The target is a CMP/dCMP-type deaminase domain-containing protein, or possibly one domain of it.

Target sequence: MEYFRDTESSLSSDWTARFLDIARVVAGWSKDPGHKVGAVLVRPNRTIVSVGYNGFPRGTDDYHQLLNDRDTKLKRTVHAEVNAIITAGEKLDGCTLYVTPLYPCASCAGIIIQSGIRKVVAEMAHDVPDRWAEDFKAAARMFREAGLDVELVRKERV

Starting binder sequence: QDIADELIDELFDLFFEFLKKAKDKESITVRLSLNAAYAIFENADDDDREEVKEEILDDAERYLNAALNQ

Predicted complex (target, then binder):
């Protein structure tokens, strides 16, 4: 069965690659000292709704010492996916979420489902710690149950 | 249901293993459509689902290994 892999990459001039490249640029705006995550929300007509990167909420202190305190960072960080969804300010039915370099966690998966997003393209560029693996699998089960279209990508770094 | 969860778990384990092997390889691009895999699995007769799951996993593994060798 070959049809579940690389079957739809020819629909355009590789729009998945283009939007993942944009998500990588957005990820670079993050101040996170660990994984810098970027997300791009795209309409069916391939226009961009919004972008988001992981970070502390707007207006809160985010200087170096706070970002490097693991407990503070974990409590304060808003995920890239959530920031993109909140910033959109419109209905997201039919939109595609592009995220890099990590798959959505289970809590983000719930928010993605509730937002009306129907497709997720997740680039995974790094080794995955065992602790995160179970959370990503839980997110994947949620997406399948809710009927979301999901694509896993490891993309060439340019 | 349990077989579907096993498919998800094992597909992700294959992909995680691929990511470890691809760590130092900058020129590899792979894409897996999970919904296409689920559709193949769900279209199988109930009696065949375990075998179809294994066929999907074998094909995914061959695809990922071929990418590593290019």
């Amino acid at each position: 069965m070959e049809y579940f892999r690389d079957t739809e990459s020819s629909l355009s001039s590789d729009w998945t690659a283009r939007f993942l490249d944009i998500a990588r640029v957005v990820a670079g705006w993050s101040k996170d000292p660990g994984h810098k995550v970027g997300a791009v929300l795209v309409r069916p007509n391939r226009t961009i709704v919004s972008v988001g990167y992981n970070g502390f909420p707007r207006g809160t202190d985010d200087y170096h010492q706070l970002l490097n305190d693991r407990d503070t960072k974990l409590k304060r960080t808003v995920h890239a996916e959530v920031n993109a969804i909140i910033t959109a300010g419109e209905k997201l039915d039919g939109c595609t979420l592009y995220v890099t370099p990590l798959y959505p966690c289970a809590s983000c998966a719930g928010i993605i489902i509730q937002s009306g997003i129907r497709k997720v393209v997740a680039e995974m560029a790094h080794d995955v710690p065992d602790r995160w693996a179970e959370d990503f699998k839980a997110a994947a089960r949620m997406f399948r149950e809710a009927g979301l279209d999901v694509e896993l990508v490891r993309k060439e770094r340019v | 249901q349990d077989i579907a969860d096993e498919l998800i778990d094992e597909l992700f384990d294959l992909f995680f293993e691929f990511l470890k092997k691809a760590k130092d390889k900058e020129s590899i691009t792979v894409r897996l459509s999970l919904n296409a895999a689920y559709a193949i699995f769900e279209n199988a007769d109930d009696d065949d689902r375990e075998e179809v799951k294994e066929e999907i996993l074998d094909d995914a593994e061959r695809y990922l290994n071929a990418a590593l060798n290019q």

All structures and effects described here come from a structure prediction model rather than from measurement, and real binding may differ.

## Step 1: L64F

L64F likely makes the binder neither tighter nor looser than the starting design, our first baseline. Position 64 lies in the binder's third helix, where neither leucine nor the larger phenylalanine keeps up any contact with the target. The mutation is not kept.

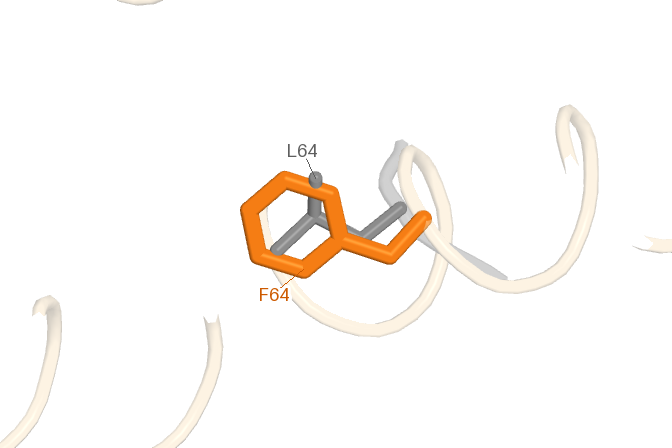
L64F, with the old side chain in gray and the new one in orange; target residues, blue in close-ups, are too distant to appear here. Only one of the repeated predictions is pictured each time, with dashes for its possible hydrogen bonds; only those that persist from model to model count as bonds in the text.

## Step 2: F12M, T29E, A36D and R62D

Predicted binding after F12M, T29E, A36D and R62D is stronger. In the binder's first helix, Phe12 sits against target Tyr103, Lys137, Ala140 and Leu152. Met12 keeps those neighbors and also reaches Phe136, perhaps because a flexible hydrophobic chain fits this patch better than a rigid ring.

In the binder's loop, Glu29 gives up threonine's hydrogen bond to the backbone of target Glu156. It stays against target Lys155 and meets Thr7, but comes near the like charge of Asp14. In the second helix, Asp36 touches target Tyr3 where alanine touched Phe4, while position 62 stays off the interface. Target Arg144 trades a salt bridge with binder Glu42 for a hydrogen bond with binder Tyr38.

No single mutation can take the credit, and all four enter the baseline.

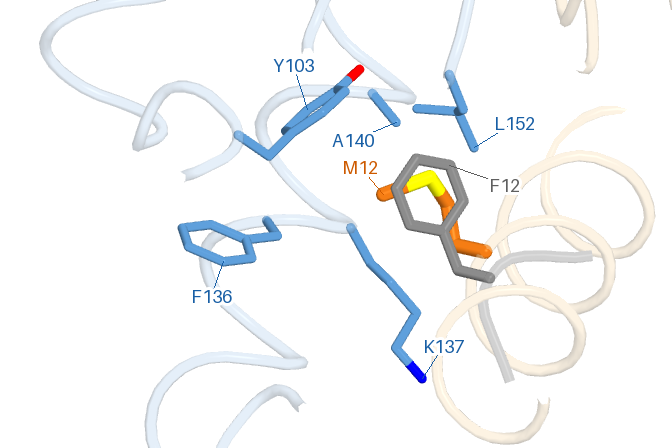
F12M among target Tyr103, Phe136, Lys137, Ala140 and Leu152.

## Step 3: E26M and D36A

Carrying E26M and D36A, the binder is expected to attach far less firmly. In the baseline, its loop residue Glu26 only grazes target Glu156 and Arg157, and its Asp36 rests on target Tyr3. With both acids replaced, the model cannot place the binder reliably. Such modest contacts do not explain the drop, especially as the starting design also has Ala36. The baseline stands.

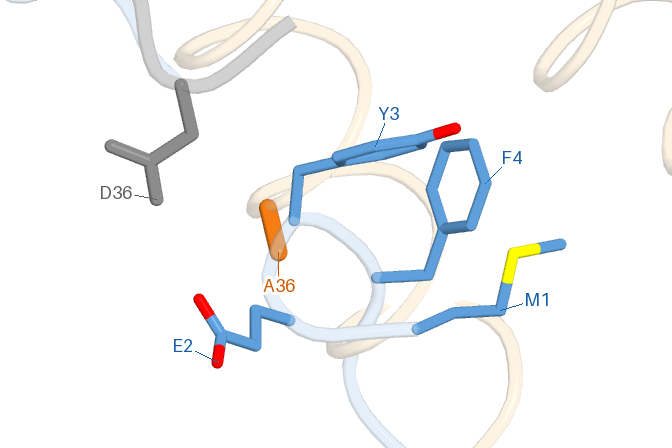
D36A near target Met1, Glu2, Tyr3 and Phe4, with the variant overlaid on the baseline pose.

## Step 4: F18L

F18L likely leaves the binder about as tight as the baseline. This first-helix position lies against target Arg154 with either side chain, which suggests that the contact needs no aromatic ring. Elsewhere, gains and losses are mixed: binder Phe15 reaches target Arg154, for example, while binder Lys20 loses its salt bridge to target Asp130. Phe18 stays.

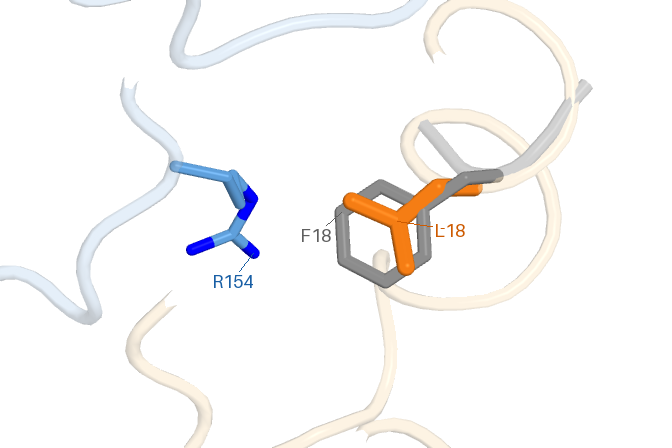
F18L beside target Arg154.

## Step 5: E26Q and R31I

Binding after E26Q and R31I is computed to be much weaker. Arg31, on the binder's short strand, forms a salt bridge with target Asp14 and lies across Thr16, Glu151 and Val153. The variant docks differently, with Ile31 against target Ile48 and Gln26 lacking even glutamate's faint contacts. Losing arginine's reach and charge is a plausible cause, though E26Q may contribute. Neither mutation is kept.

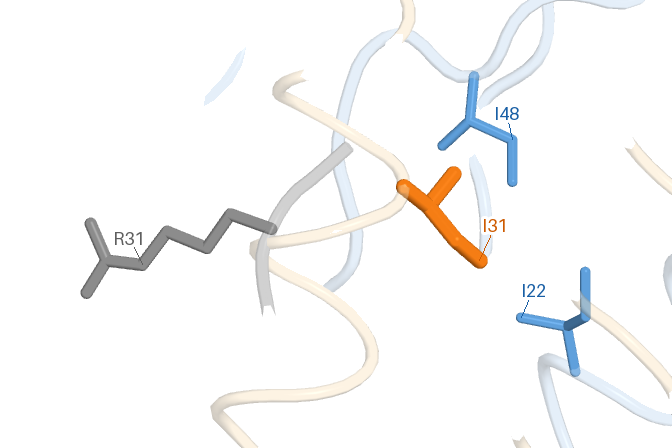
R31I near target Ile22 and Ile48, with the baseline binder overlaid on the new pose.

## Step 6: I56V

With I56V, the binder is predicted to attach with about equal firmness. Ile56, in its third helix, only brushes target Tyr3, and valine does the same with one carbon fewer. So marginal a contact seems to leave little to lose, and the baseline keeps isoleucine.

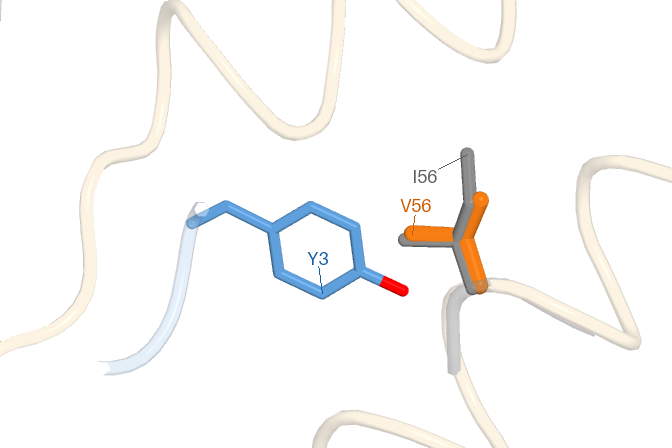
I56V next to target Tyr3.

## Step 7: N35T

N35T likely makes for a tighter binder than the baseline. Near the start of the binder's second helix, Asn35 simply rests against target Asp149. Thr35 keeps that contact and adds hydrogen bonds to Asp149 and to the backbone of target Leu148 and Val150. Binder Ile56 also settles against target Tyr3.

Threonine holds its hydroxyl close to the main chain, where it can both donate and accept hydrogen bonds, and that appears to suit the edge of this target strand. N35T joins the baseline.

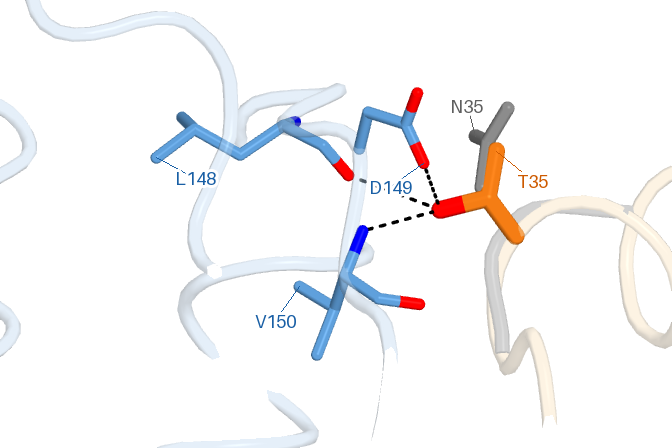
N35T with target Leu148, Asp149 and Val150.

## Step 8: I28N and D59Y

Modelled binding after I28N and D59Y is stronger. Curiously, both positions lose contact. In the binder's loop, Ile28 has a backbone hydrogen bond with target Glu156, whereas Asn28 only skims Arg154 and Glu156. In the third helix, Asp59 touches target Phe4, but Tyr59 has no lasting partner.

The gains come elsewhere: binder Leu19 reaches target His126, binder Asp24 forms a salt bridge with target Arg157, and binder Glu26 meets target Val158. Binder Glu29 also escapes the like charge of target Glu156, although binder Ala22 and Lys25 lose backbone hydrogen bonds to target Arg154. A resettled loop may explain the result, but the mutations' shares are unknown. Both are carried forward.

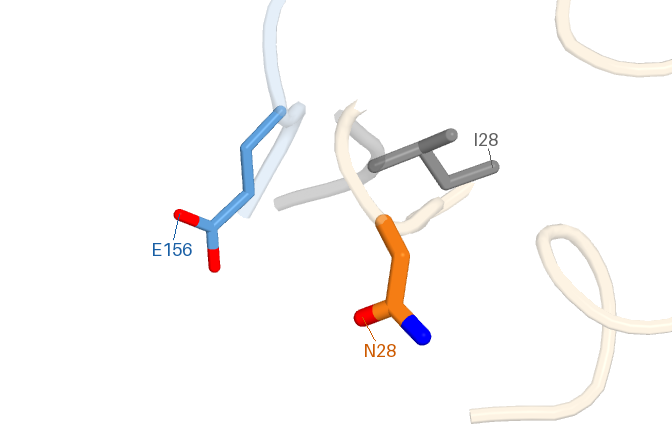
I28N beside target Glu156.

## Step 9: F15L, L19M, K20M and S27Y

Carrying F15L, L19M, K20M and S27Y, the binder is expected to hold on far less firmly. Its Phe15 spans target Met124, Leu152, Val153 and Arg154, while the smaller Leu15 reaches only Leu152. Met20 touches target Asp127 but cannot replace lysine's salt bridge to Asp130.

Binder Met19 keeps leucine's partners, and Tyr27 retains serine's hydrogen bonds while adding packing against the target's tail. Earlier in the first helix, binder Asp9, Met12 and Asp13 all shed contacts. A less well seated helix is a reasonable reading, with no single culprit established. All four mutations are dropped.

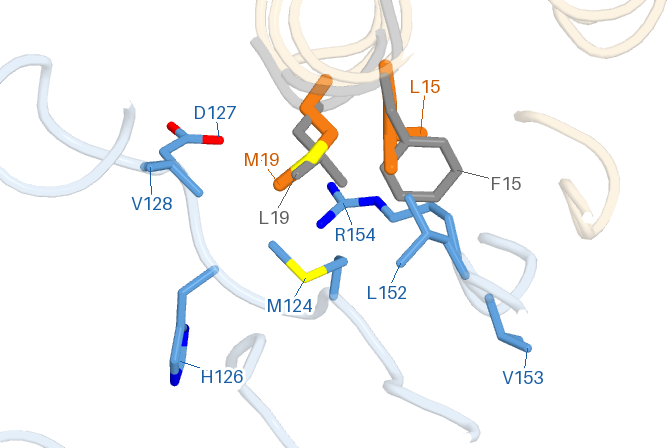
L19M and F15L with target residues including Met124, His126, Leu152, Val153 and Arg154.

## Step 10: R31N

R31N likely makes the binder looser than the baseline. By now its Arg31 has no steady salt bridge to target Asp14, but still covers Thr16, Glu151 and Val153. Asn31 keeps the latter two and adds a hydrogen bond to Glu151, yet loses Thr16. Arginine's length or charge is apparently worth more than the new bond, and Arg31 stays.

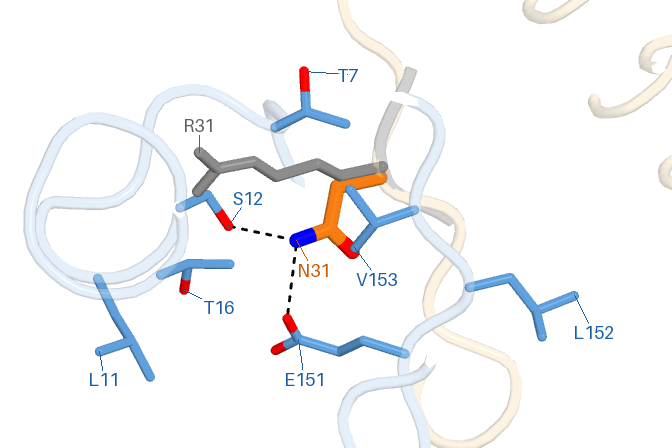
R31N with surrounding target residues, including Thr16, Glu151 and Val153.

## Step 11: F16Y

Binding after F16Y is predicted to be weaker. Phe16, in the binder's first helix, occupies a largely hydrophobic patch formed by target Met124, Val128, Ala133, Phe136 and Lys137. Tyr16 loses touch with Val128 and Lys137. Its extra hydroxyl needs both room and a polar partner, and this patch may offer neither. The baseline keeps Phe16.

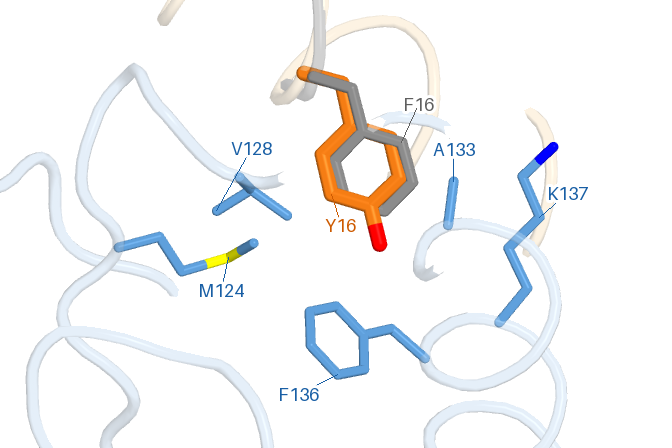
F16Y among target Met124, Val128, Ala133, Phe136 and Lys137.

## Step 12: A4V and I40K

With A4V and I40K, the binder is computed to attach less firmly. Its Val4 rests on target Arg144 just as alanine does. In the second helix, Ile40 has no regular target contact, while Lys40 reaches target Glu2.

Some contacts appear near the target's N-terminus, but established ones go: binder Met12 leaves target Leu152, and binder Asp24 loses its salt bridge to target Arg157. Either mutation might be nudging the binder out of place, and neither is kept.

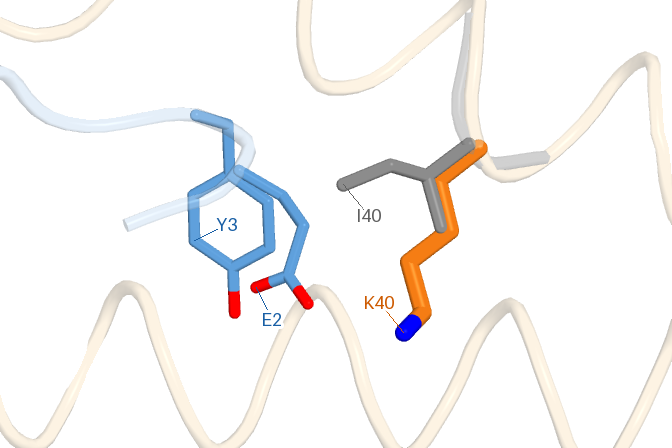
I40K near target Glu2 and Tyr3.

## Step 13: K23T

K23T likely makes the binder neither tighter nor looser. Its loop residue Lys23 is only just within reach of target Asp127 and Arg157, and Thr23 still grazes Asp127. The lysine forms no salt bridge with the target, which may be why its charge is dispensable. The baseline is unchanged.

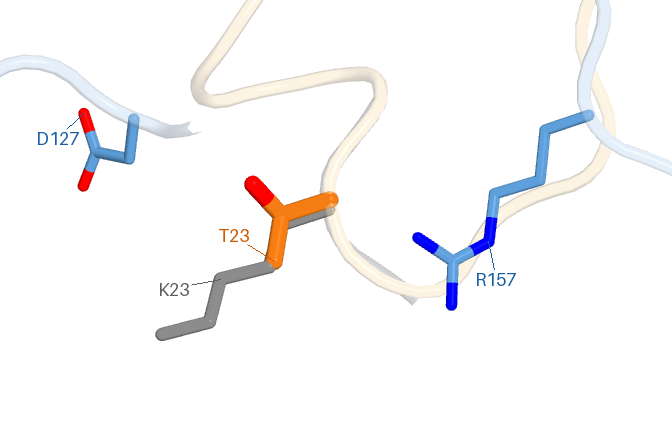
K23T near target Asp127 and Arg157.

## Step 14: F16L, D24G, Y38S and I56V

Predicted binding after F16L, D24G, Y38S and I56V is much weaker. The binder shifts, and Leu16 lands on target Asp21 and Ile22, away from phenylalanine's hydrophobic patch. Gly24 makes a backbone hydrogen bond to target Tyr53 in place of the salt bridge to Arg157, and Ser38 loses tyrosine's hydrogen bond and packing with target Arg144.

Position 56 is off the interface, and I56V alone made little difference in step 6. Suspicion therefore falls on the other three, which each shrink an interface side chain. None of the four is kept.

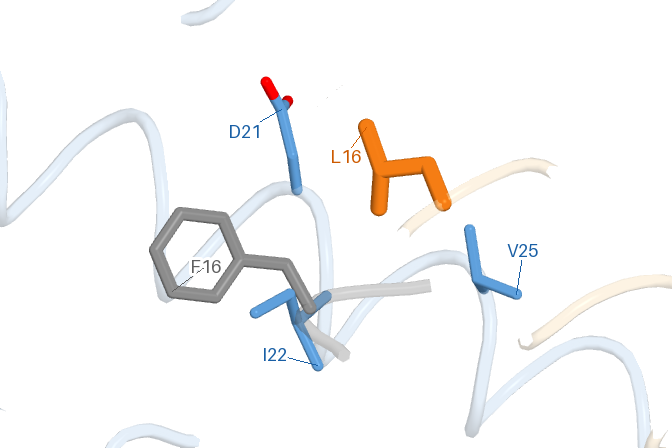
F16L near target Asp21, Ile22 and Val25, with the baseline binder overlaid on the new pose.

## Step 15: M12R and A60E

Carrying M12R and A60E, the binder is expected to attach far less firmly, and no dependable docking arrangement emerges. Binder Met12 nestles among target Tyr103, Phe136, Lys137, Ala140 and Leu152, so arginine would bring a positive charge into a mostly nonpolar site beside a lysine. Binder Ala60 has no steady target contact, though glutamate there could disturb the binder's own fold. Both explanations are tentative, and the baseline stands.

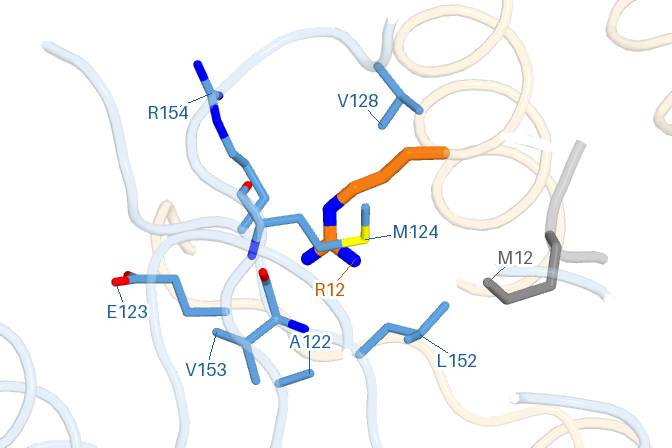
M12R near target Met124, Val128, Leu152 and Arg154, with the variant overlaid on the baseline pose.

## Step 16: F15L, K20Y, V30E and A37R

F15L, K20Y, V30E and A37R likely make a far looser binder. Its placement is too uncertain to read new contacts, so only the old ones offer clues. Binder Phe15 again loses its broad ring, and Lys20 the charge that pairs with target Asp130. Binder Val30 pairs backbone to backbone with target Arg154, and glutamate is less inclined to form a strand. Binder Ala37 is off the interface, but arginine may crowd its neighbors. Any of these could matter, and all are discarded.

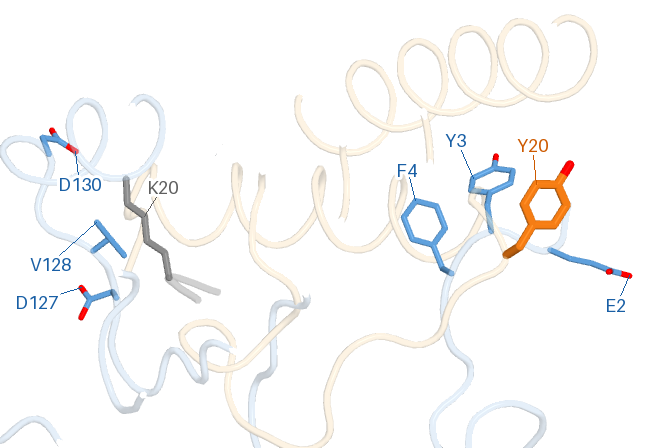
K20Y with target residues including Asp127, Val128 and Asp130, with the variant overlaid on the baseline pose.

## Step 17: Y59I

Modelled binding after Y59I is about the same. Neither side chain at this third-helix position holds a contact with the target. Elsewhere, binder Ala22 regains its backbone hydrogen bond to target Arg154, while binder Asp24 loses its salt bridge to target Arg157. The gain in step 8 thus seems not to require tyrosine specifically, though Tyr59 stays in the baseline.

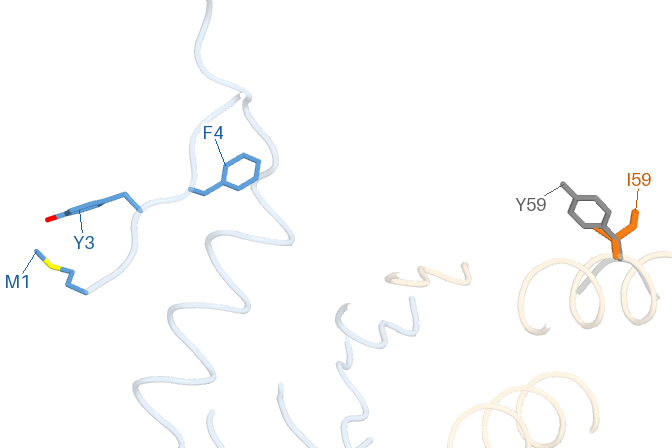
Y59I near target Met1, Tyr3 and Phe4.

## Step 18: I40E

With I40E, the binder is predicted to attach far less firmly, and the model finds no convincing place for it. Binder Ile40 has no steady target contact, so the interface does not explain this. The isoleucine may instead support the binder's own hydrophobic packing, which would also fit the setback with lysine in step 12. Ile40 stays.

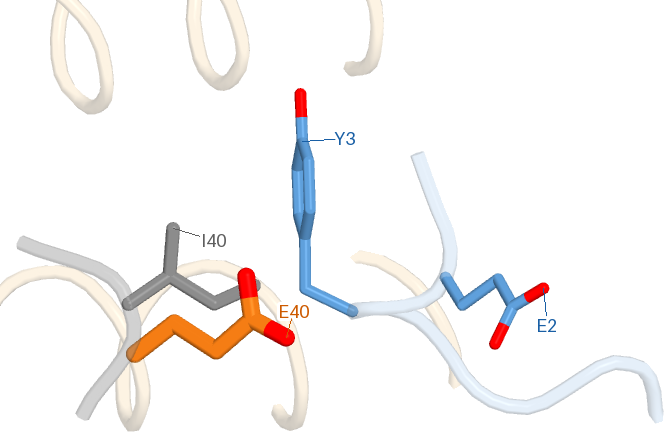
I40E near target Glu2 and Tyr3, with the variant overlaid on the baseline pose.

## The final design

The best design is the baseline set in step 8, carrying F12M, I28N, T29E, N35T, A36D, D59Y and R62D. It is predicted to bind far better than the starting design, and its interface is modelled with confidence.

Final binder sequence: QDIADELIDELMDLFFEFLKKAKDKESNEVRLSLTDAYAIFENADDDDREEVKEEILDYAEDYLNAALNQ

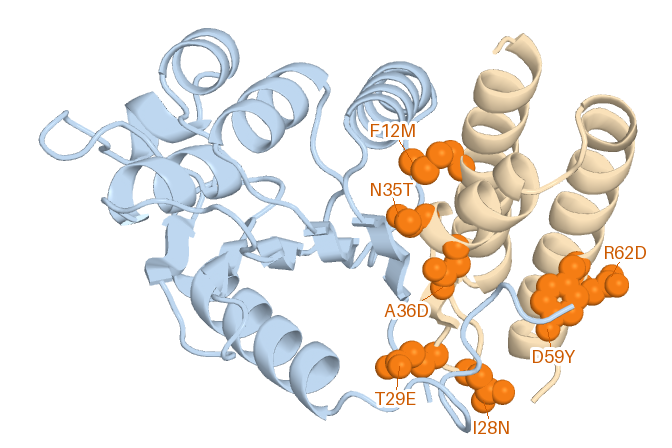
The final complex, with the target in pale blue, the binder in pale orange and side chains that differ from the start as orange spheres.

## What this target wants

The predictions favor a first helix with a hydrophobic face, here binder Ile8, Met12, Phe15, Phe16 and Leu19, covering the surface around target Met124, Phe136, Ala140 and Leu152. Phenylalanine is preferred to tyrosine at 16, while support for Met12 and Phe15 comes only from combined mutations. Complementary charges line this face: binder Asp5, Asp9, Asp13 and Lys20 pair with target Arg144, Arg141, Lys137 and Asp130, respectively.

They also favor backbone pairing from binder Val30, Leu32 and Leu34 to target Arg154, Leu152 and Val150. Alongside it, position 31 does best with the long, positive arginine, and position 35 with threonine's compact hydroxyl, the one gain traced to a single mutation. Binder Tyr38 adds a hold on target Arg144, and the binder's loop meets target Arg157 through Asp24 and Ser27.

The substitutions tried alone at binder positions 18, 23, 56, 59 and 64 make little predicted difference. The predictions argue against shortening Arg31, adding a hydroxyl to Phe16 and putting a charge at 40, even though Ile40 is off the interface. Less certainly, because the mutations came in groups, they also disfavor a charge at 12, smaller side chains at 15 and 16, and replacing Glu26.